# Side-chain replacements in a minibinder against adenylate kinase

This site on adenylate kinase posed a problem of mixed chemistry. Hydrophobic side chains lay among acidic and basic ones, beside loops with exposed backbone, so a binder had to cover nonpolar surface without leaving buried polar groups unpaired.

Target sequence: MPHMQSLKSLSPIRICLPIFCMFSNLIGLFRKMKKSNLIMLGAPGSGKGTRAVALCEVLGIVQVATGDLFRNNLKGGTELGKLAKSYMDKGELVPDDVTAAMVKDRLLQPDVKKGFVLDGFPRTVKQADMLEEILSQIGEKISAVIYLDVPDEEIIKRISGRMVCEKCQTPYHKTFTPPKTEGVCDKCGGKLYTRDDDKPETVKKRLDVFRSTTFPLVEYYRNKGLLVTIPPELSANGAVSDMRELAQKLELL

Starting minibinder, 63 residues: QKDERIRELMKKVPYLSGEVEKILKKDREERLEMVYEMMFEADQEHDEEAFEVLKEVLKVVKE

Predicted structure:
Amino acid sequence: MPHMQSLKSLSPIRICLPIFCMFSNLIGLFRKMKKSNLIMLGAPGSGKGTRAVALCEVLGIVQVATGDLFRNNLKGGTELGKLAKSYMDKGELVPDDVTAAMVKDRLLQPDVKKGFVLDGFPRTVKQADMLEEILSQIGEKISAVIYLDVPDEEIIKRISGRMVCEKCQTPYHKTFTPPKTEGVCDKCGGKLYTRDDDKPETVKKRLDVFRSTTFPLVEYYRNKGLLVTIPPELSANGAVSDMRELAQKLELL
Amino acid sequence: QKDERIRELMKKVPYLSGEVEKILKKDREERLEMVYEMMFEADQEHDEEAFEVLKEVLKVVKE
């Protein structure tokens, strides 16, 4: 069945187009009821943040990142922020229950009704079980878990070559997007630097922790039939185009 | 004086050295917020070494 198109004149088609438009609108209404409840998984430096932002733009949904949740609760002086702060003041880890409660409170907000992209939670199978319980309580479920599987060597190469202008924050890469003049920003002439977090030994340490704590989570969602692995590199068309194609494949558009 | 104590503590986690200088440019309330955020991140990444150092940094900032 062809999609409705803007056609100037065809008599039999003109009579059928109003009825077809009505059915297409009804089908669209049913599709609006399908929620885009997504988890983004990937090692630090894999490029998952770029994909998450693009996917949220394509689907008109919000990103729910645990770092932002913590910051907002802390700055907002919420009861959960105060509770998390009290644990850290005692030199203790923030319990998963507190983090999960922040996630639950966020998922109840009106702006996540169309769906969300969770980033940074869950990070463990225990947290995944807690998320499942939260979603059950609010009448939701995960539609897909998007896994960006980039080899450690590639992540280290991508991260260790990154540079940022100290004045204007324009990003560069020593090999992929180099500046015209070594060490000098093309836009403002400022000095380029590599963040300490981007040094190979730092990236390697974070990757080791990611692999040891998060790999069982990938298997958890694969066993549930929810895991969708995406290519490690963006196509020539960029992140928004790639995520639109993914969203279409997942039947979320 | 507090600044030097913070720098000395953070030597144990040199991969966070860029964050040290950002903290030292801030007033006390902003330092606390930054340290809490860093502790949360270290906890979430299971970075026990960073978490233990940041615990001590938090004490210095609170003094």
């Amino acid at each position: 069945m062809p999609h409705m198109q803007s056609l100037k004149s065809l008599s039999p088609i003109r009579i059928c187009l109003p009825i077809f438009c009505m059915f297409s609108n009804l089908i669209g209404l049913f599709r609006k009821m399908k929620k885009s409840n997504l988890i983004m998984l990937g090692a630090p430096g894999s490029g998952k943040g770029t994909r998450a932002v693009a996917l949220c733009e394509v689907l008109g949904i919000v990103q729910v990142a645990t770092g932002d949740l913590f910051r907002n609760n802390l700055k907002g002086g919420t009861e959960l922020g105060k509770l998390a702060k009290s644990y850290m003041d005692k030199g203790e880890l923030v319990p998963d229950d507190v983090t999960a409660a922040m996630v639950k409170d966020r998922l109840l907000q009106p702006d996540v009704k169309k769906g969300f992209v969770l980033d940074g939670f869950p990070r463990t199978v225990k947290q995944a079980d807690m998320l499942e319980e939260i979603l059950s309580q609010i009448g939701e479920k995960i539609s897909a878990v998007i896994y960006l599987d980039v080899p450690d060597e590639e992540i280290i190469k991508r991260i260790s070559g990154r540079m940022v202008c100290e004045k204007c924050q324009t990003p560069y890469h020593k090999t992929f997007t180099p500046p015209k003049t070594e060490g000098v920003c093309d836009k403002c002439g400022g000095k380029l630097y590599t963040r300490d977090d981007d040094k190979p030994e730092t990236v390697k340490k974070r990757l080791d922790v990611f692999r040891s704590t998060t790999f069982p989570l990938v298997e958890y969602y694969r066993n549930k039939g929810l895991l969708v692995t995406i290519p490690p590199e963006l196509s020539a068309n960029g992140a928004v185009s790639d995520m639109r194609e993914l969203a279409q494949k997942l039947e979320l558009l | 004086q507090k600044d030097e104590r913070i720098r000395e503590l953070m030597k144990k986690v040199p991969y966070l050295s860029g964050e040290v200088e950002k903290i030292l440019k801030k007033d006390r309330e902003e330092r606390l917020e930054m340290v809490y955020e860093m502790m949360f991140e270290a906890d979430q990444e299971h970075d026990e070494e960073a978490f233990e150092v940041l615990k001590e940094v938090l004490k210095v900032v609170k003094e």

Nothing was measured in the laboratory; structures and outcomes alike were computed predictions. Each trial made replacements in the best design so far, called the template, and was judged against it. Replaced residues always belonged to the binder.

## Trial 1: Leu58Tyr/Lys62Arg

In helix 4, Leu58 grazed target Met88 and Asp89, and Lys62 formed a salt bridge with that aspartate. Built from the template, the Leu58Tyr/Lys62Arg variant was predicted to be much the weaker binder. It could not be placed reliably on the target, so no contacts explained the loss.

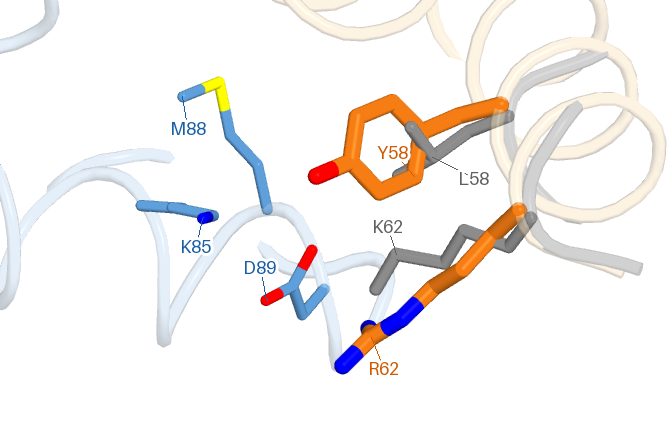
Leu58Tyr/Lys62Arg laid onto the template's pose near target Lys85, Met88 and Asp89, with old side chains gray, new ones orange and target residues blue. In every panel, a dashed line is a polar contact in that particular model; the description keeps to bonds found in a majority of the models.

## Trial 2: Asp43Trp/Phe51Leu

Asp43, in helix 3, touched target Leu93 and hydrogen-bonded to the Val94 backbone, while Phe51, in helix 4, covered target Gly91 to Leu93. After Asp43Trp/Phe51Leu, the predicted affinity was lower. Tryptophan lay against target Leu93 and Val94 without the hydrogen bond, and leucine only brushed Leu93. A poorer hold on this loop probably outweighed contacts gained elsewhere.

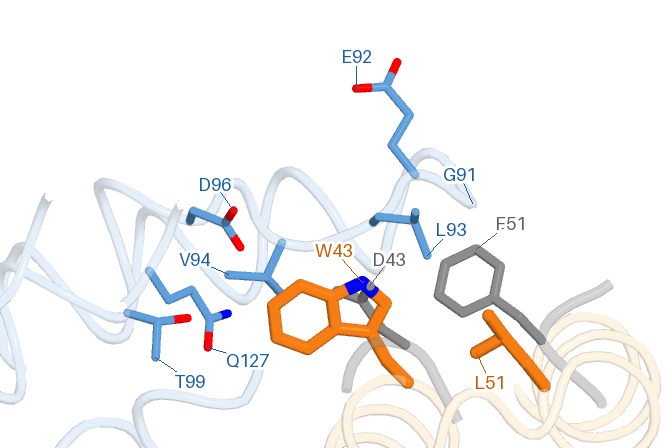
Asp43Trp/Phe51Leu beside target Gly91 to Val94.

## Trial 3: Pro14Gln/Glu33Gln/Tyr36Trp

Pro14, in helix 2, grazed target Asp196. In helix 3, Glu33 met target Lys75, and Tyr36 sat among target Phe70, Leu74, Lys85, Met88 and Asp89, hydrogen-bonding to the last. Placed in the template, Pro14Gln/Glu33Gln/Tyr36Trp seemed strongly unfavorable to predicted binding. No dependable complex emerged. Tryptophan may have overfilled the tyrosine's pocket, but its effect was not isolated.

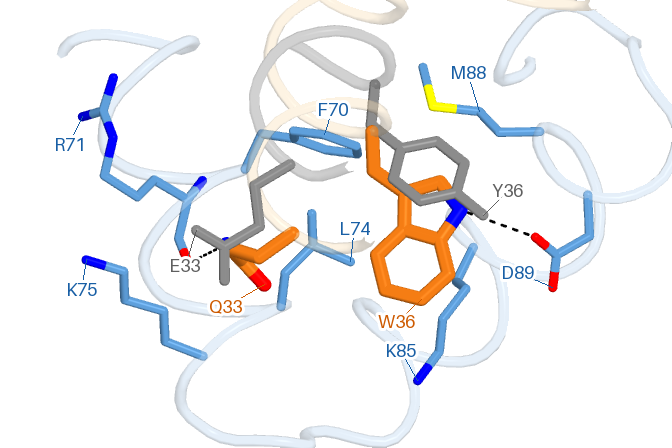
Tyr36Trp and Glu33Gln with target Phe70, Leu74, Lys75, Met88 and Asp89.

## Trial 4: Phe40Ser/Glu49Tyr

Phe40, in helix 3, rested on target Thr66 and Phe70, and Glu49, in helix 4, paired with target Lys205. The consequence of Phe40Ser/Glu49Tyr was that modelled binding worsened greatly. Serine retained only the Phe70 contact, and tyrosine found no stable partner. Lost nonpolar burial and the broken salt bridge could both have contributed.

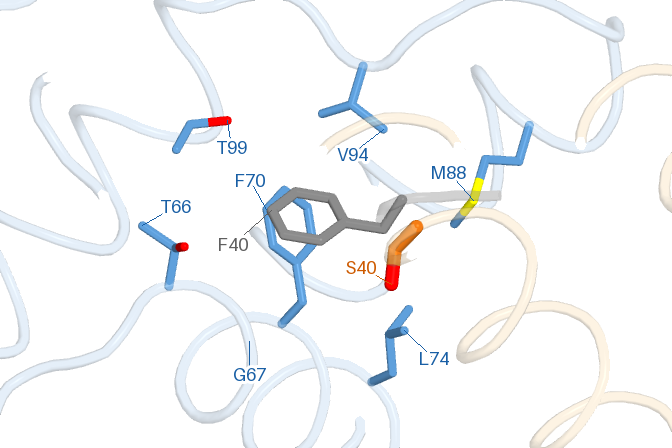
Phe40Ser facing target Thr66, Gly67 and Phe70.

## Trial 5: Phe51Asn/Leu58Phe/Lys62Arg

Along helix 4, Phe51 covered target Gly91 to Leu93, Leu58 skimmed target Met88 and Asp89, and Lys62 paired with Asp89. The Phe51Asn/Leu58Phe/Lys62Arg variant was predicted to bind far more weakly than the template. The new phenylalanine reached target Asp89, but arginine made no salt bridge and asparagine scarcely met Leu93. A ring beside a carboxylate was probably poor compensation for the lost charge pair and loop cover.

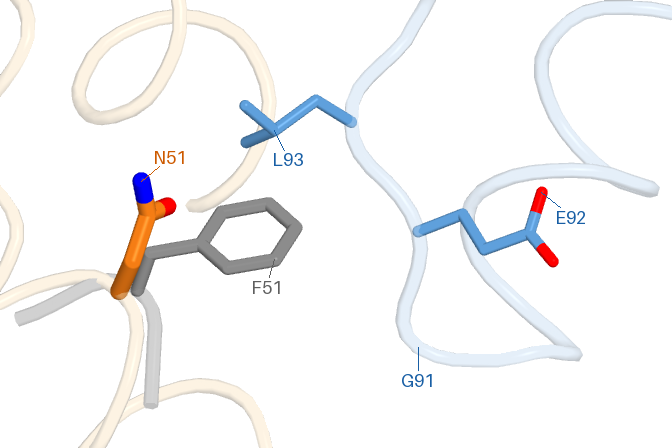
Phe51Asn beside target Gly91, Glu92 and Leu93.

## Trial 6: Pro14Tyr/Asp43Tyr

Pro14 lay at the edge of target Asp196, and Asp43 held target Leu93 and the Val94 backbone. After Pro14Tyr/Asp43Tyr, the computed affinity was lower. Tyr14 lay along target Arg195 to Asp197 and bonded to the Thr194 and Arg195 backbone, while Tyr43 bonded to target Asp96 instead of Val94. Binder Tyr15, Ser17 and Glu49 lost contacts, suggesting that the rings were accommodated at the expense of existing interactions.

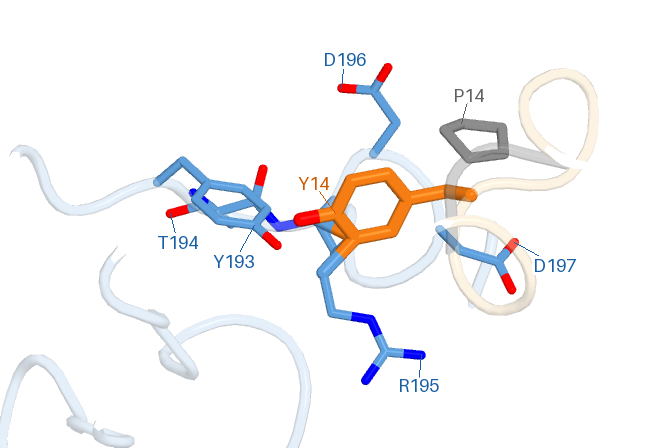
Pro14Tyr near target Tyr193 to Asp197, with the old binder laid onto the new pose.

## Trial 7: Tyr36Leu

Tyr36 spanned the target pocket from Phe70 and Leu74 to Met88 and Asp89. On its own, Tyr36Leu appeared unfavorable to predicted binding. Leucine kept target Phe70, Leu74 and Lys85 but lost Met88 and the Asp89 hydrogen bond. Hydrophobicity alone therefore seemed insufficient without the reach and hydroxyl of tyrosine.

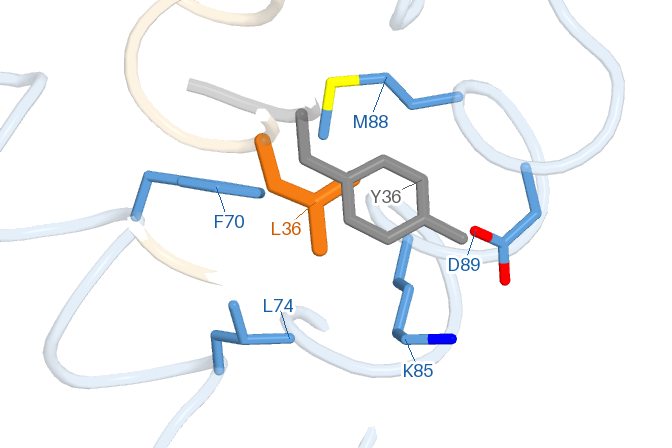
Tyr36Leu among target Phe70, Leu74, Lys85, Met88 and Asp89.

## Trial 8: Phe40Leu/Asp43Leu

Phe40 contacted target Thr66 and Phe70, and Asp43, a turn further along, met target Leu93 and Val94. With Phe40Leu/Asp43Leu, modelled binding worsened sharply. The variant's position was too uncertain to interpret, although losing an aromatic face and a hydrogen-bonding group together was a plausible cause.

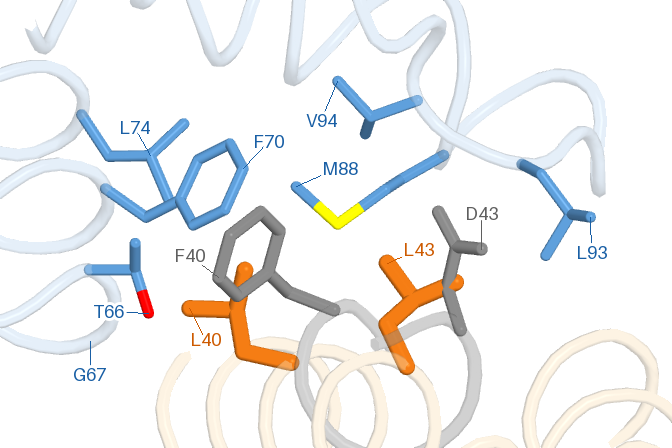
Phe40Leu/Asp43Leu with target Thr66, Phe70, Leu93 and Val94.

## Trial 9: Glu37Asp/Glu63Ser

Glu37, in helix 3, touched target Phe70 and formed a salt bridge with Arg71, whereas the binder's terminal Glu63 had no regular partner. The Glu37Asp/Glu63Ser variant was predicted to be neither appreciably stronger nor weaker, and was not retained. Aspartate lost the Phe70 contact but preserved the salt bridge, suggesting that length mattered little while the charges still paired.

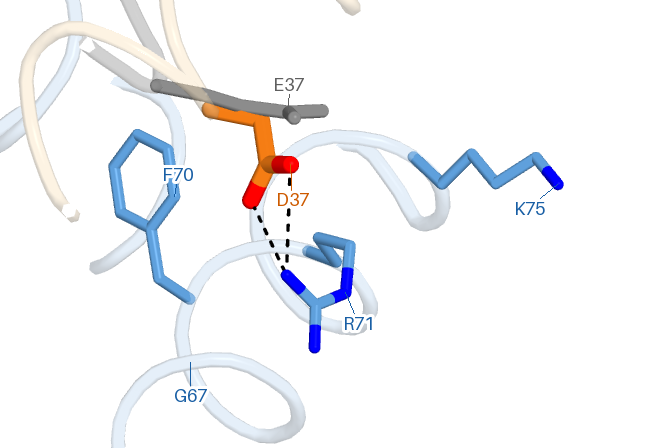
Glu37Asp beside target Phe70 and Arg71.

## Trial 10: Tyr36Leu/Glu37Ala/Phe51His

Tyr36 bonded to target Asp89, Glu37 paired with target Arg71, and Phe51 covered the target's Leu93 loop. After Tyr36Leu/Glu37Ala/Phe51His, the expected affinity was far lower. Both polar links disappeared, and histidine only skimmed the loop. The loss exceeded that from Tyr36Leu alone, implying a further cost from one or both of the other replacements.

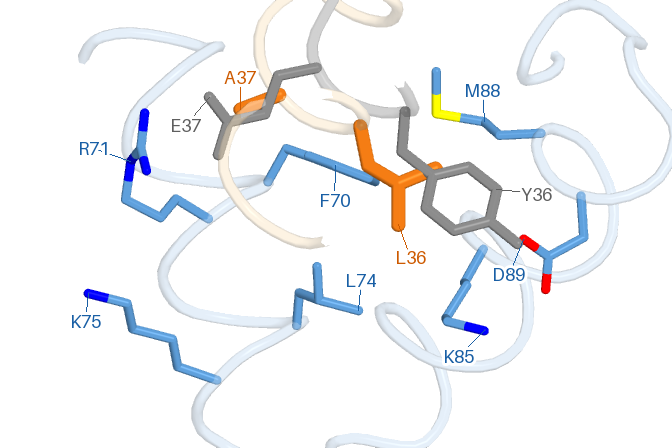
Tyr36Leu and Glu37Ala with target Phe70, Arg71, Met88 and Asp89.

## Trial 11: Gly18Asn/Glu33Gln/Phe51Trp

Gly18, in helix 2, had no lasting contact, Glu33 leaned on target Lys75, and Phe51 lay over target Gly91 to Leu93. Placed in the template, Gly18Asn/Glu33Gln/Phe51Trp seemed favorable to predicted binding, and all three replacements were carried forward.

Gln33 added target Leu74 and a hydrogen bond to the Arg71 backbone, Trp51 covered target Glu92 and Leu93, and binder Asn18 remained free. Unlike a carboxylate, an amide can donate a hydrogen bond to a backbone carbonyl. That bond or the broader ring may have helped, but neither was tested alone.

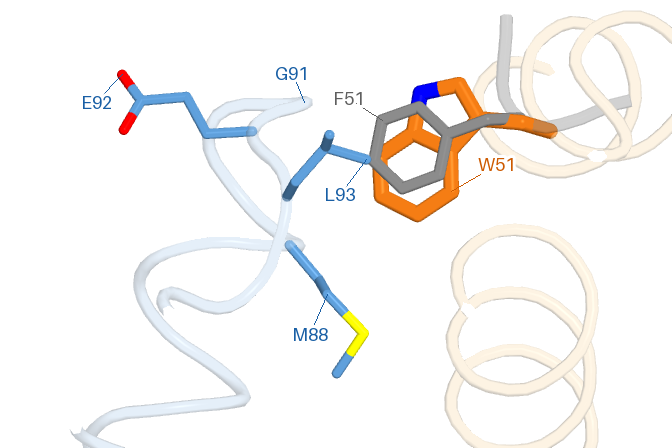
Phe51Trp beside target Met88, Gly91, Glu92 and Leu93.

## Trial 12: Tyr15Leu/Tyr36Asn

In the new template, Tyr15 of helix 2 touched target Asp197 and Thr202, while Tyr36 still filled its pocket. Tyr15Leu/Tyr36Asn had the consequence that computed binding worsened. Asn36 kept only target Met88, and Leu15 grazed target Asp197, although binder Asn18 now reached target Arg195 and Asp197. The vacated pocket was the likelier cause, in keeping with Tyr36Leu.

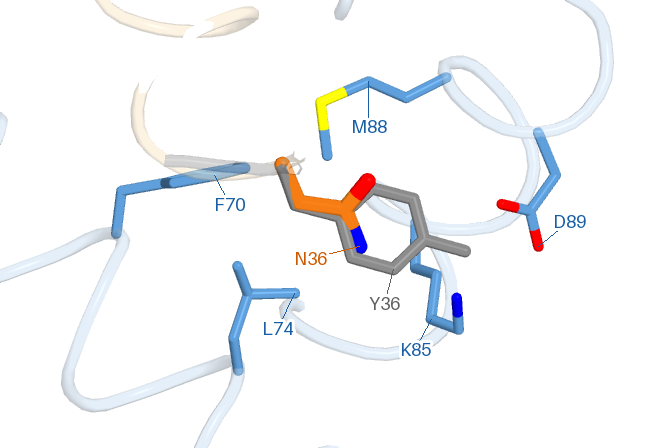
Tyr36Asn among target Phe70, Leu74, Lys85, Met88 and Asp89.

## Trial 13: Tyr15Val

Tyr15, still against target Asp197 and Thr202, was now replaced alone. The Tyr15Val variant was predicted to be the stronger binder and became the template. Valine itself hardly reached Asp197, and binder Glu49 lost its salt bridge. However, binder Pro14 gained target Asp197, and binder Asn18 met target Arg195 and hydrogen-bonded to Asp197. A smaller side chain may have let helix 2 settle against this stretch. Asn18 had made the same gains alongside Leu15, where Tyr36Asn perhaps masked any benefit.

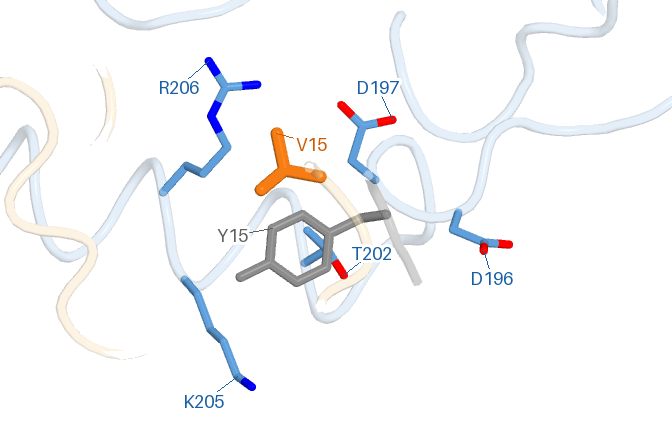
Tyr15Val near target Asp196, Asp197, Thr202 and Lys205.

## Trial 14: His46Ala/Lys62Asn

His46, in a binder loop, touched target Val209 and Thr213, and Lys62 paired with target Asp89. After His46Ala/Lys62Asn, the predicted affinity was about the same, and the template stood. Alanine just brushed Val209, and asparagine had no stable partner. Binder Glu19 gained a salt bridge to target Arg195 as binder Glu45 lost one to target Arg123. The removed contacts were apparently minor or compensated.

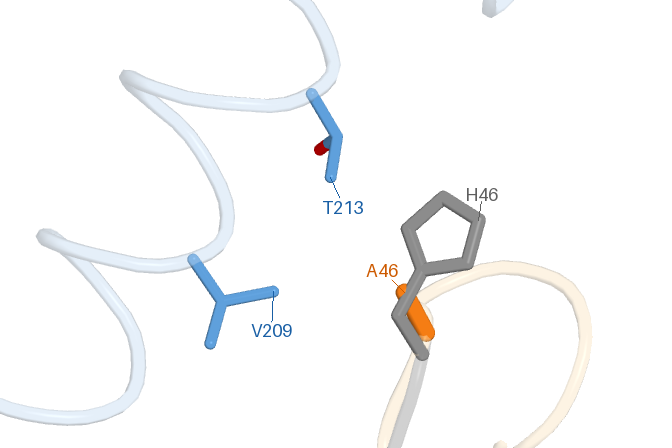
His46Ala beside target Val209 and Thr213.

## Trial 15: Asn18Ser/Asp43Gln

Asn18 touched target Arg195 and bonded to Asp197 and the Asp196 backbone, whereas binder Asp43 by now met only target Leu93. In the template, Asn18Ser/Asp43Gln appeared favorable to modelled binding, and both replacements were kept. Serine preserved the asparagine's contacts, glutamine added target Val94 and bonded to its backbone, and binder Glu19 paired with target Arg195. A longer, neutral side chain plausibly suited the nonpolar Leu93 and Val94 better than aspartate, although a contribution from serine could not be excluded.

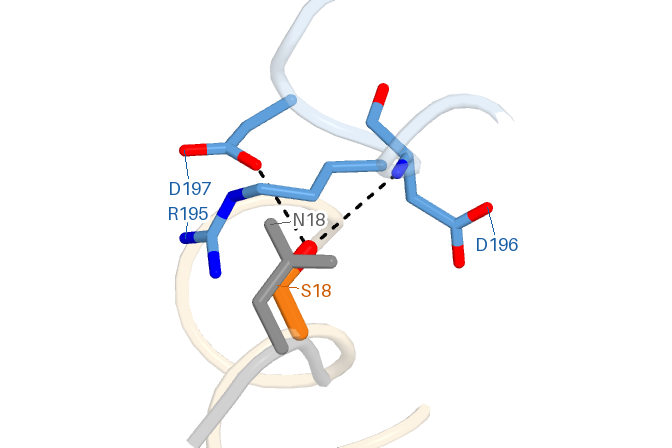
Asn18Ser beside target Arg195, Asp196 and Asp197.

## The final design and the target's preferences

The best design came from trial 15 and was predicted to bind far better than the start, from which it differed by Tyr15Val/Gly18Ser/Glu33Gln/Asp43Gln/Phe51Trp.

Final sequence: QKDERIRELMKKVPVLSSEVEKILKKDREERLQMVYEMMFEAQQEHDEEAWEVLKEVLKVVKE

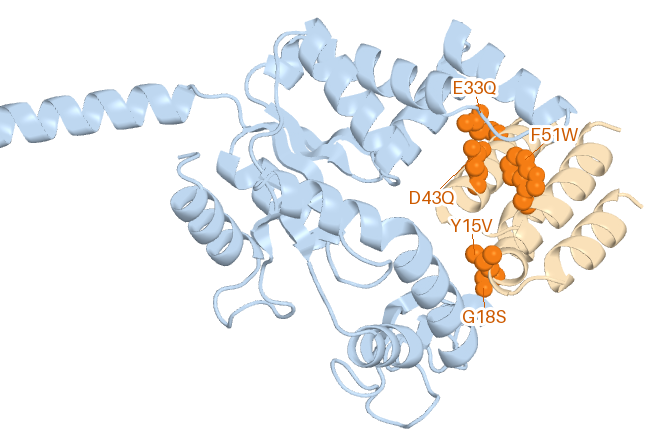
The final complex, with the target pale blue, the binder pale orange and side chains that differ from the start as orange spheres.

The predictions favored an interface carried by aromatic binder residues: tyrosine at 36, reaching target Met88 and Asp89; phenylalanine at 40, against target Thr66 and Phe70; and a large ring at 51, over target Glu92 and Leu93. Of these, only position 36 was tested alone. Around this core they favored an acid at 37 for target Arg71, and glutamines at 33 and 43 to bond with target backbone. In helix 2, they preferred valine to tyrosine at 15, with a small polar residue at 18 engaging target Arg195 to Asp197. Binder positions 46, 62 and 63 tolerated the smaller residues tried.

The predictions disfavored every variant that replaced Tyr36, shrank the side chain at 40 or 51, put a bulky nonpolar or aromatic residue at 43, or combined a ring at 58 with arginine at 62. Most of that evidence came from combined replacements, but it repeatedly showed that new contacts did not assure better predicted binding when established ones were given up.